# Changing a nanobody's interface with a DUF3168 protein

A phenylalanine on one of the target's helices marked this site, with a leucine, an arginine and a glutamate close by. The target was a DUF3168 domain-containing protein from Microbacteriaceae, and the binder was a 117-residue nanobody.

Target sequence: MPGVELASVDELVYGFLSARVPVPVRTVVPASRPASFVRAWRTGGTTLNRVLDEPIVTVQAWASTAAEAEEIARLCHFAFLNEYTAMPLVRGVETVAGPYSDPDPDSQSPRYSLSVRMRVRAG

Starting nanobody: QVQLQESGGGLVQAGGSLRLSCAASGSISGIFAIGWYRQAPGKQRELVAVIVGTTILYADSVKGRFTISRDNAKNTVYLQMDSLRPEDTAVYYCNAMSDDPNTRAYWGQGTQVTVSS

Modelled complex:
């Protein structure tokens, strides 16, 4: 197992999105929220064996308006579908849920969500 | 298909300004986002500024110094770069993002910007 480990999906996605969307990217909702930001984290998927993983990643785009949130979410979705090869060991991406309106239930802050399934192969 | 042609790069002293242009031609009706990336030697390509729908977004490193704008009559996107710093030295690429069923990214050939101290 040394030298051949599946990378943390959250770390891969953080680095990937941070280079491709011009808003802060986080894995949790920060206590001091920026006006616009993206939350992205693994929410599921199947680890098929020690070299194959198929994580499901959820992305939430938070913004001051619903239109801005949708547009940020579309940018994230596009990045996954077209540029996933920039993430080490990621062999494919498919949409589980495309961008949809998902206001935060506690604050009613404008938010759009999407989810993708990634195929990750360590060897 | 979409063709992108960048222009306006060059050598400039720190504190100076440049204006980059990206002329788009071809089947541009499906483009939902257009913007600028840059790549410095030995670094990964990074987003600088993008127009997505009606929203304009800037990387934190360029906010307040760079302005992206669009002239729809000429199908041209501009990047006005003010208060340039040596760390802005890079090849600047125009990028367009299509909303067609197969989702496509289109890239220009790039234009060099060099900022001397």
């Amino acid at each position: 197992m040394p030298g051949v480990e599946l990378a943390s999906v959250d770390e891969l996605v953080y680095g990937f999105l941070s280079a491709r969307v011009p808003v802060p990217v986080r894995t949790v909702v920060p206590a001091s929220r920026p006006a616009s930001f993206v939350r992205a984290w693994r929410t599921g998927g199947t680890t098929l064996n020690r070299v194959l993983d198929e994580p499901i990643v959820t992305v939430q785009a938070w913004a001051s308006t619903a239109a801005e949130a949708e547009e940020i979410a579309r940018l994230c979705h596009f990045a996954f579908l077209n540029e996933y090869t920039a993430m080490p060991l990621v062999r494919g991406v498919e949409t589980v849920a495309g961008p949809y309106s998902d206001p935060d239930p506690d604050s009613q802050s404008p938010r759009y969500s999407l989810s993708v399934r990634m195929r990750v192969r360590a060897g | 298909q979409v063709q992108l042609q960048e222009s306006g790069g060059g050598l400039v002293q720190a504190g100076g300004s440049l204006r980059l242009s990206c002329a788009a031609s071809g089947s541009i009706s499906g483009i939902f986002a257009i913007g600028w990336y840059r790549q410095a030697p030995g670094k990964q390509r990074e987003l600088v500024a993008v127009i997505v729908g009606t929203t304009i977004l800037y990387a934190d490193s360029v906010k307040g110094r760079f302005t992206i704008s669009r002239d729809n009559a000429k199908n041209t996107v501009y990047l006005q770069m003010d208060s340039l710093r040596p760390e802005d030295t890079a090849v600047y690429y125009c990028n367009a993002m299509s909303d067609d069923p197969n989702t496509r990214a289109y890239w220009g050939q790039g234009t060099q910007v060099t900022v001397s101290s």

All structures and outcomes here were computed, and none was measured in the lab. Numbering runs sequentially along each chain, without an antibody scheme.

Initially, binder F32 in CDR1 and M97, T103 and A105 in CDR3 gathered around that phenylalanine, target F78. CDR2 met target E71, and binder framework residue L47 lay against target A19, R20 and P22. Each mutant was built on and compared with the best design so far, called the working design.

## V52->H/G53->W

Binder V52 rested against target E71, which binder G53 only grazed. The mutant's predicted affinity decreased sharply, and it was dropped. No reliable pose emerged. Two larger side chains may have crowded the helix, though their effects could not be separated.

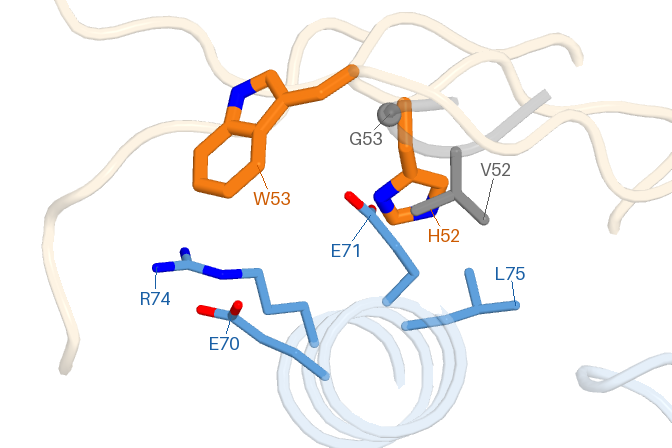
V52->H/G53->W near target E71, R74 and L75, with old side chains gray, new ones orange and target residues blue. These views use one predicted model apiece and draw its polar contacts as dashes; the text goes by what most predictions agree on, which may be fewer bonds.

## L57->F

In CDR2, L57 touched target P22. Phenylalanine left the modelled binder about as sticky as before, and the working design stood. The ring also reached target E68, E71 and I72, but binder T54 and T55 lost their backbone hydrogen bonds to E71, perhaps cancelling the gain.

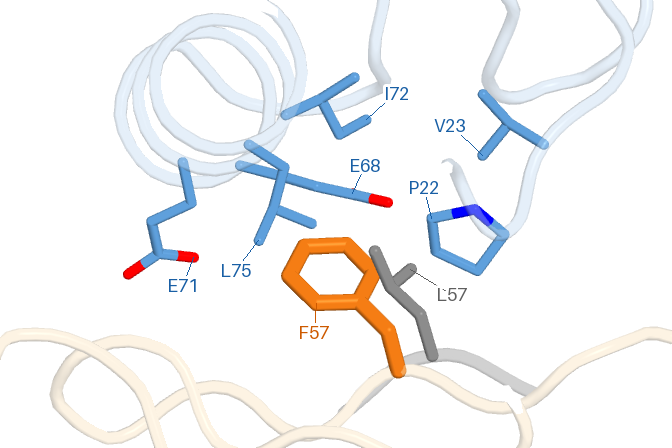
L57->F near target P22, E68, E71 and I72.

## F32->V/V52->D

Binder F32 lay against target R74 and F78, and binder V52 against target E71. Computed affinity was far lower than the working design's, so neither change stayed. The pose was uncertain. Valine may have left a gap, or aspartate may have repelled E71.

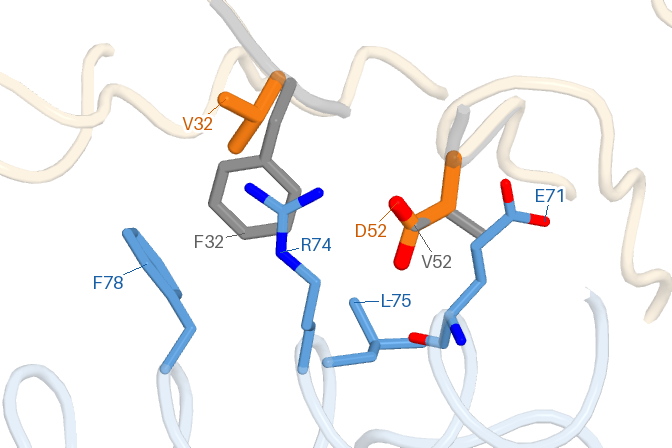
F32->V/V52->D laid onto the earlier pose, near target E71, R74 and F78.

## F32->Y

This change added a hydroxyl to the binder ring touching target R74 and F78. It greatly destabilized the predicted complex and was discarded. There was no dependable pose to inspect, but the spot plausibly lacked room or a partner for a polar tip.

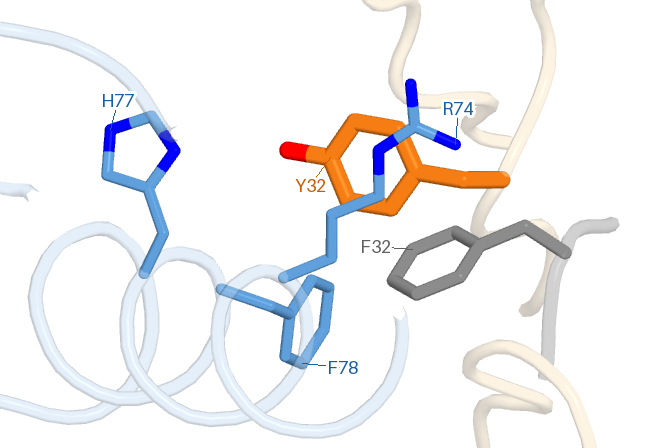
F32->Y beside target R74, H77 and F78.

## T103->S

Binder T103 leaned on target F78. Given serine, the nanobody was expected to bind about equally well, and the working design stayed put. S103 still touched F78 and added a backbone hydrogen bond to target N82, suggesting that threonine's methyl was dispensable.

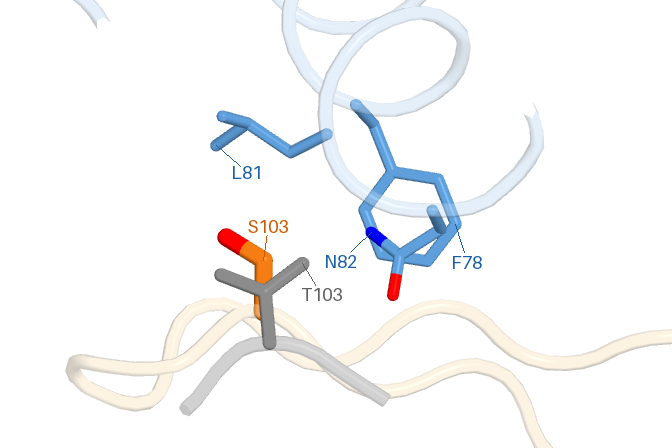
T103->S beside target F78, L81 and N82.

## F32->M/T54->S

Binder F32 contacted target R74 and F78, while binder T54 made a backbone hydrogen bond to target E71. Predicted affinity fell steeply, and the pair was dropped. No pose was convincing. Flexible methionine may have substituted poorly for a flat ring, though serine could also have contributed.

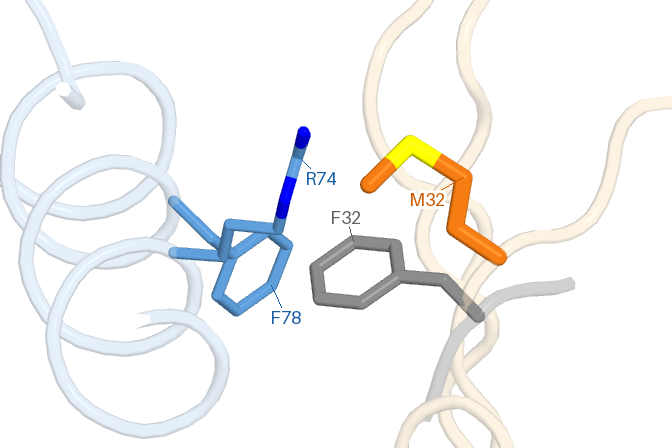
F32->M beside target R74 and F78.

## S98->V

In CDR3, S98 only brushed target F78. Valine made the modelled binder less sticky and was not kept. It hardly reached F78 either, so the contacts did not explain the loss.

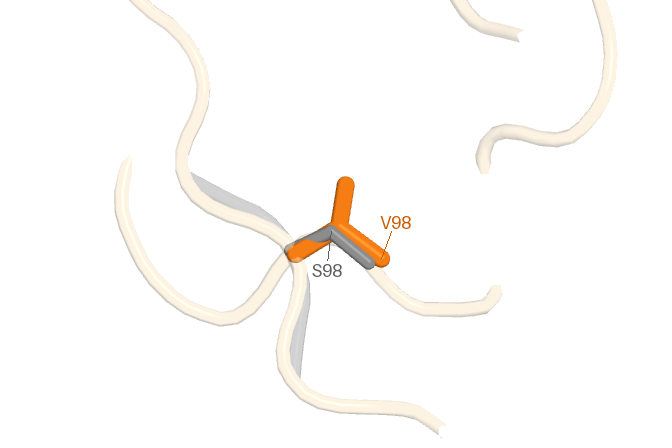
S98->V, with no target residue close enough to draw.

## V52->I/S98->R

Binder V52 sat against target E71, and binder S98 at the fringe of target F78. Computed affinity was lower than the working design's, and both changes were dropped. I52 added contact with target L75 and R98 stayed peripheral, but binder T54 and T55 lost their hydrogen bonds to E71. Extra bulk may have displaced CDR2, although replacing S98 alone had also hurt.

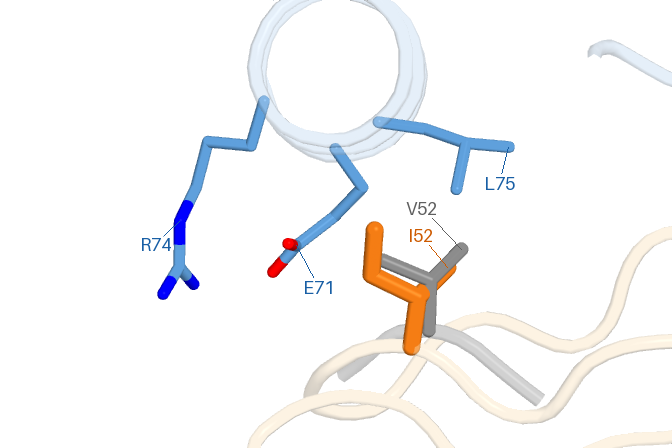
V52->I near target E71, R74 and L75.

## D99->V

In CDR3, D99 formed a salt bridge with target R74. Valine strongly destabilized the predicted complex, so aspartate stayed. The mutant had no trustworthy pose, probably because a nonpolar side chain could not replace that charge pairing.

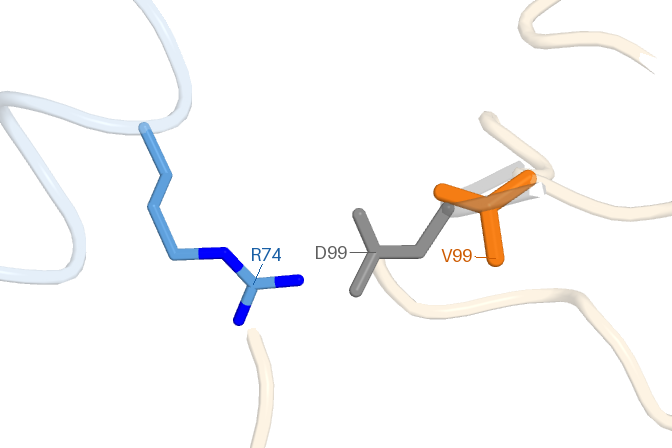
D99->V beside target R74.

## L57->F/T103->S

Binder L57 touched target P22, and binder T103 touched target F78. Given both changes, the nanobody was expected to bind better, and this became the working design.

F57 spread across target P22, E68, E71 and I72, while S103 made a backbone hydrogen bond to target N82. Binder framework residue Q44 gained contact with target A19 and hydrogen bonds to target R20 and the G15 backbone. Together these apparently outweighed the loss of the backbone bonds from binder T54 and T55 to E71. Neither change had helped alone.

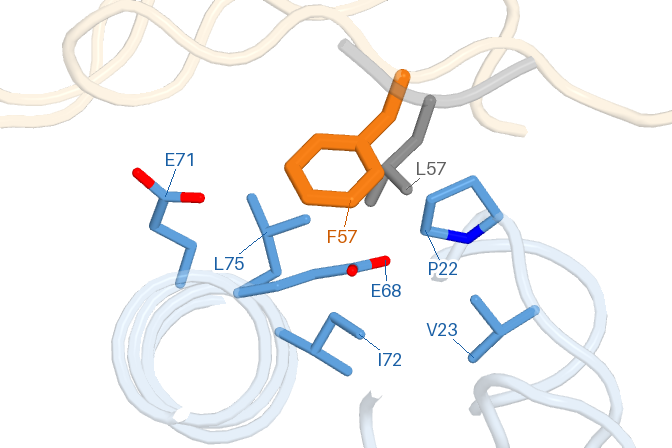
L57->F among target P22, E68, E71 and I72.

## F32->L/V52->N

Binder F32 met target R74 and F78, and binder V52 now touched target E71 and L75. Predicted affinity decreased greatly, and the mutant was set aside. Its pose was unresolved. Losing the ring or putting a polar amide beside L75 could each have been costly.

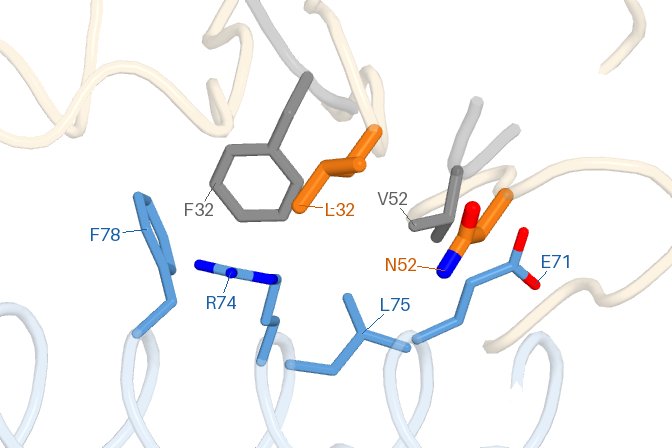
F32->L/V52->N near target E71, R74, L75 and F78.

## F32->L/T55->I

These changes replaced the binder ring on target R74 and F78 and the threonine hydrogen-bonded to target E71. They rendered the modelled binder far less sticky and were discarded. Without a reliable pose, lost aromatic packing and the missing hydroxyl both remained possible causes.

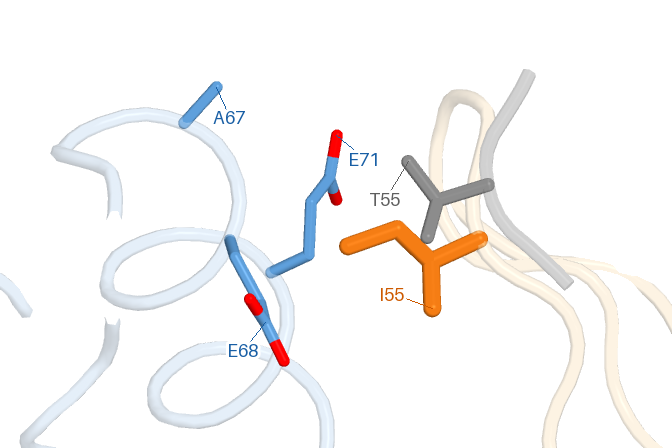
T55->I near target A67, E68 and E71.

## G53->S

Binder G53 had no consistent target contact. With serine, computed affinity was higher, and the change joined the working design. S53 merely grazed target E71 and R74, so contacts explained little. Serine is less flexible than glycine and may have steadied CDR2.

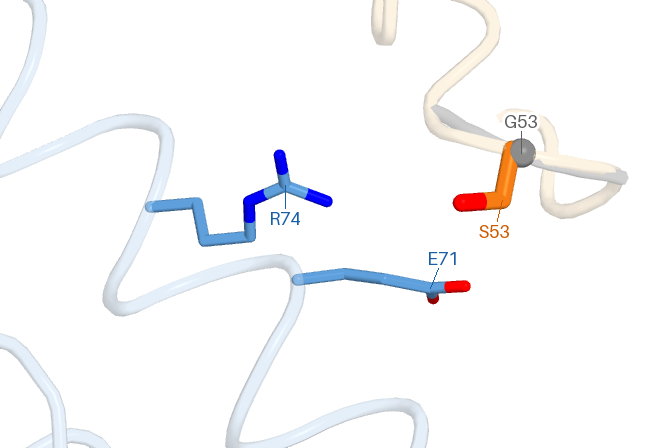
G53->S beside target E71 and R74.

## T55->L

Binder T55 hydrogen-bonded to target E71. Leucine severely destabilized the predicted complex, and the working design stood. L55 lay against target E68 and E71, and binder S53 gained a hydrogen bond to E71. In this arrangement, a greasy side chain between two acids was probably a poor trade.

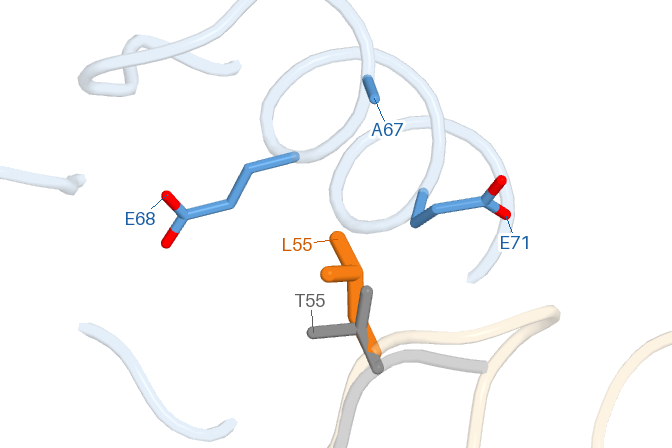
T55->L near target A67, E68 and E71.

## M97->I/R104->G

Binder M97 spanned target L75 and F78, while binder R104 skimmed target F78 and N82. With these changes the nanobody was expected to bind far worse, so neither stayed. No clear pose formed. Branched isoleucine may have fitted poorly, or glycine may have loosened CDR3.

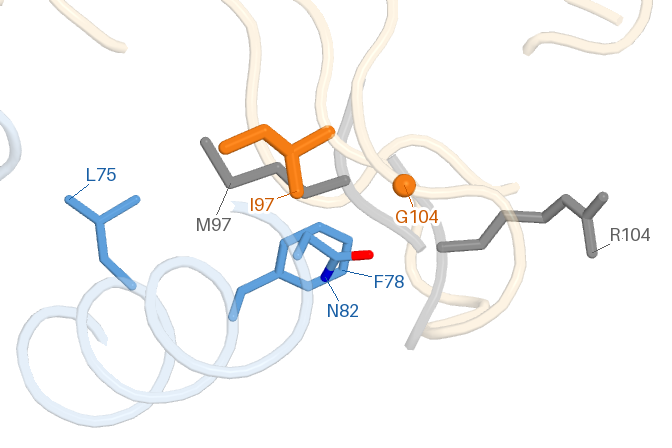
M97->I/R104->G near target L75, F78 and N82.

## R104->K/A105->N

Binder A105 rested on target F78 and N82, which binder R104 scarcely reached. Predicted affinity dropped sharply, and the pair was rejected. K104 stayed marginal, while N105 kept F78 and hydrogen-bonded to target E83. However, binder Q44 lost its hold on target A19 and R20, and binder L47 lost its backbone bond to A19. The local gain seemingly came at the framework's expense.

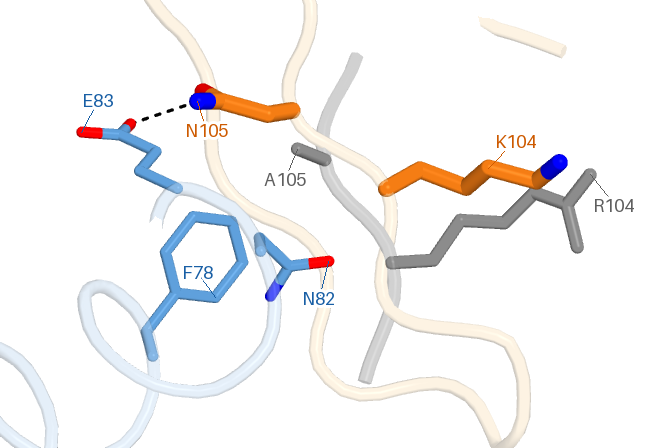
R104->K/A105->N near target F78, N82 and E83.

## F32->K/F57->Y

Binder F32 touched target R74 and F78, and binder F57 covered target P22, E68, E71 and I72. The changes made the modelled binder much less sticky and were dropped. The pose was unreliable. Lysine may have repelled R74, and tyrosine's own effect was unknown.

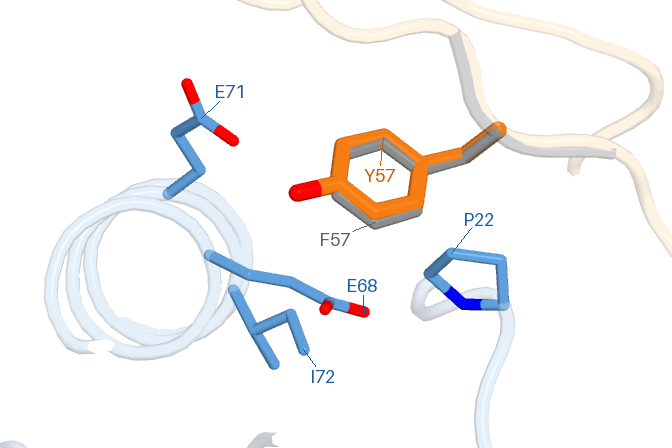
F57->Y laid onto the earlier pose, near target P22, E68, E71 and I72.

## V52->G/T55->L

Binder V52 contacted target E71 and L75, and binder T55 hydrogen-bonded to E71. Computed affinity was far higher than before, making this the working design.

The pose shifted. G52 hardly touched E71, while L55 settled against target E71, I72 and L75 and made a backbone hydrogen bond to E71. Binder F32 gained L75, and binder framework residue Y37 met target E83 with a hydrogen bond. Binder Q44 let go of target A19 and R20, and binder L47 lost its backbone bond to A19.

T55->L alone had fared far worse on the same background, so removing valine's side chain probably let leucine reach the hydrophobic patch. V52->G was never tried alone.

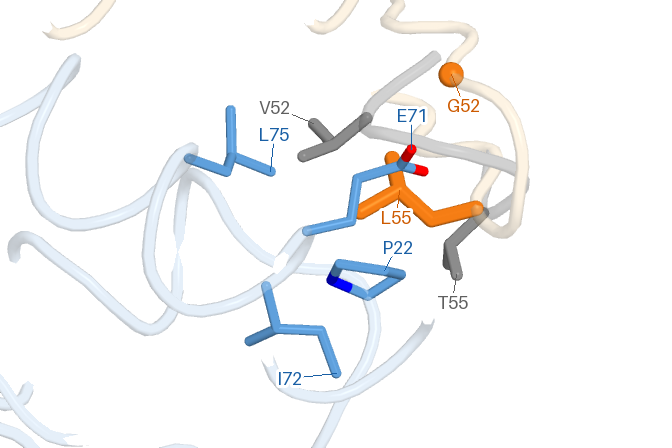
V52->G/T55->L near target P22, E71, I72 and L75, with the old binder laid onto the new pose.

## F32->D/D99->K

Binder F32 lay on target R74, L75 and F78. Binder D99 paired with R74, touched F78 and hydrogen-bonded to target H77. Given these changes, the nanobody was expected to bind far worse, and they were not kept.

D32 formed a salt bridge with R74 but sat near the like-charged target E70. K99 only touched R74 and made a backbone hydrogen bond to it. Binder L55 exchanged target I72 and L75 for P22, and binder Y37 lost its bond to target E83. New framework contacts with target F78 and T85 apparently could not repay the lost packing and poorer charge arrangement.

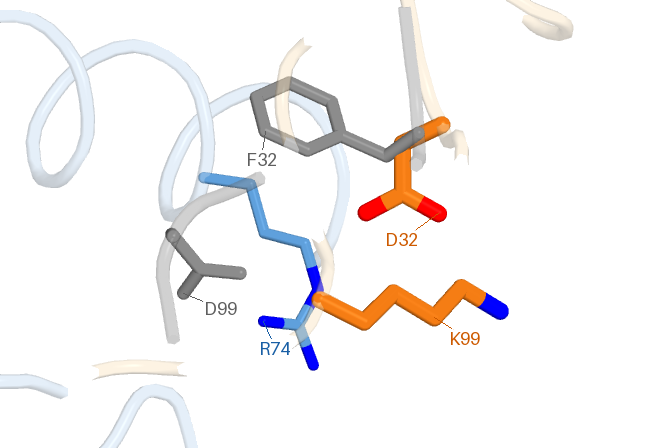
F32->D/D99->K beside target R74, with the old binder laid onto the new pose.

## The resulting design

The best design carried V52->G/G53->S/T55->L/L57->F/T103->S. It was predicted to bind far better than the start, with a confidently modelled interface.

Final sequence: QVQLQESGGGLVQAGGSLRLSCAASGSISGIFAIGWYRQAPGKQRELVAVIGSTLIFYADSVKGRFTISRDNAKNTVYLQMDSLRPEDTAVYYCNAMSDDPNSRAYWGQGTQVTVSS

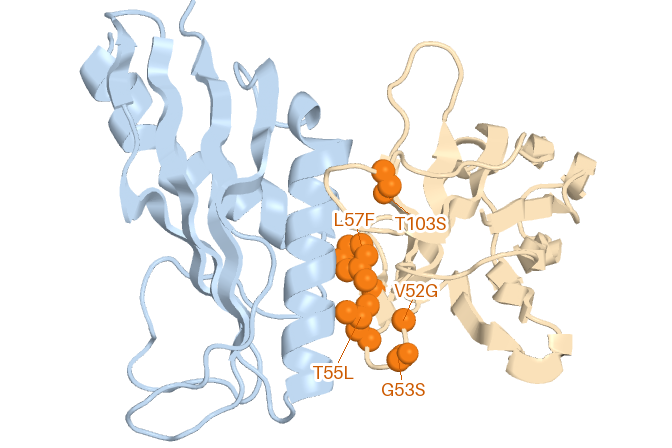
The final complex, with the target pale blue, the binder pale orange and side chains that differ from the start as orange spheres.

## What this target wanted

The predictions favored hydrophobic cover for target L75 and F78, supplied by binder F32 and M97, next to an aspartate at binder 99 for target R74 and H77. In CDR2, they favored glycine at 52 together with leucine at 55, serine at 53, and backbone hydrogen bonds from 53 through 55 to target E71. Binder F57, which helped when paired with S103, ended up along target A19 to P22, while binder Y37 supplied a hydrogen bond to target E83.

The predictions argued against replacing binder F32, even with tyrosine, removing the acid at 99, or adding bulk at 98. Larger or polar residues at 52 also fared poorly, though always alongside another change. They equally warned against judging changes only one at a time, since two neutral ones helped together and a harmful one became useful beside a smaller neighbor.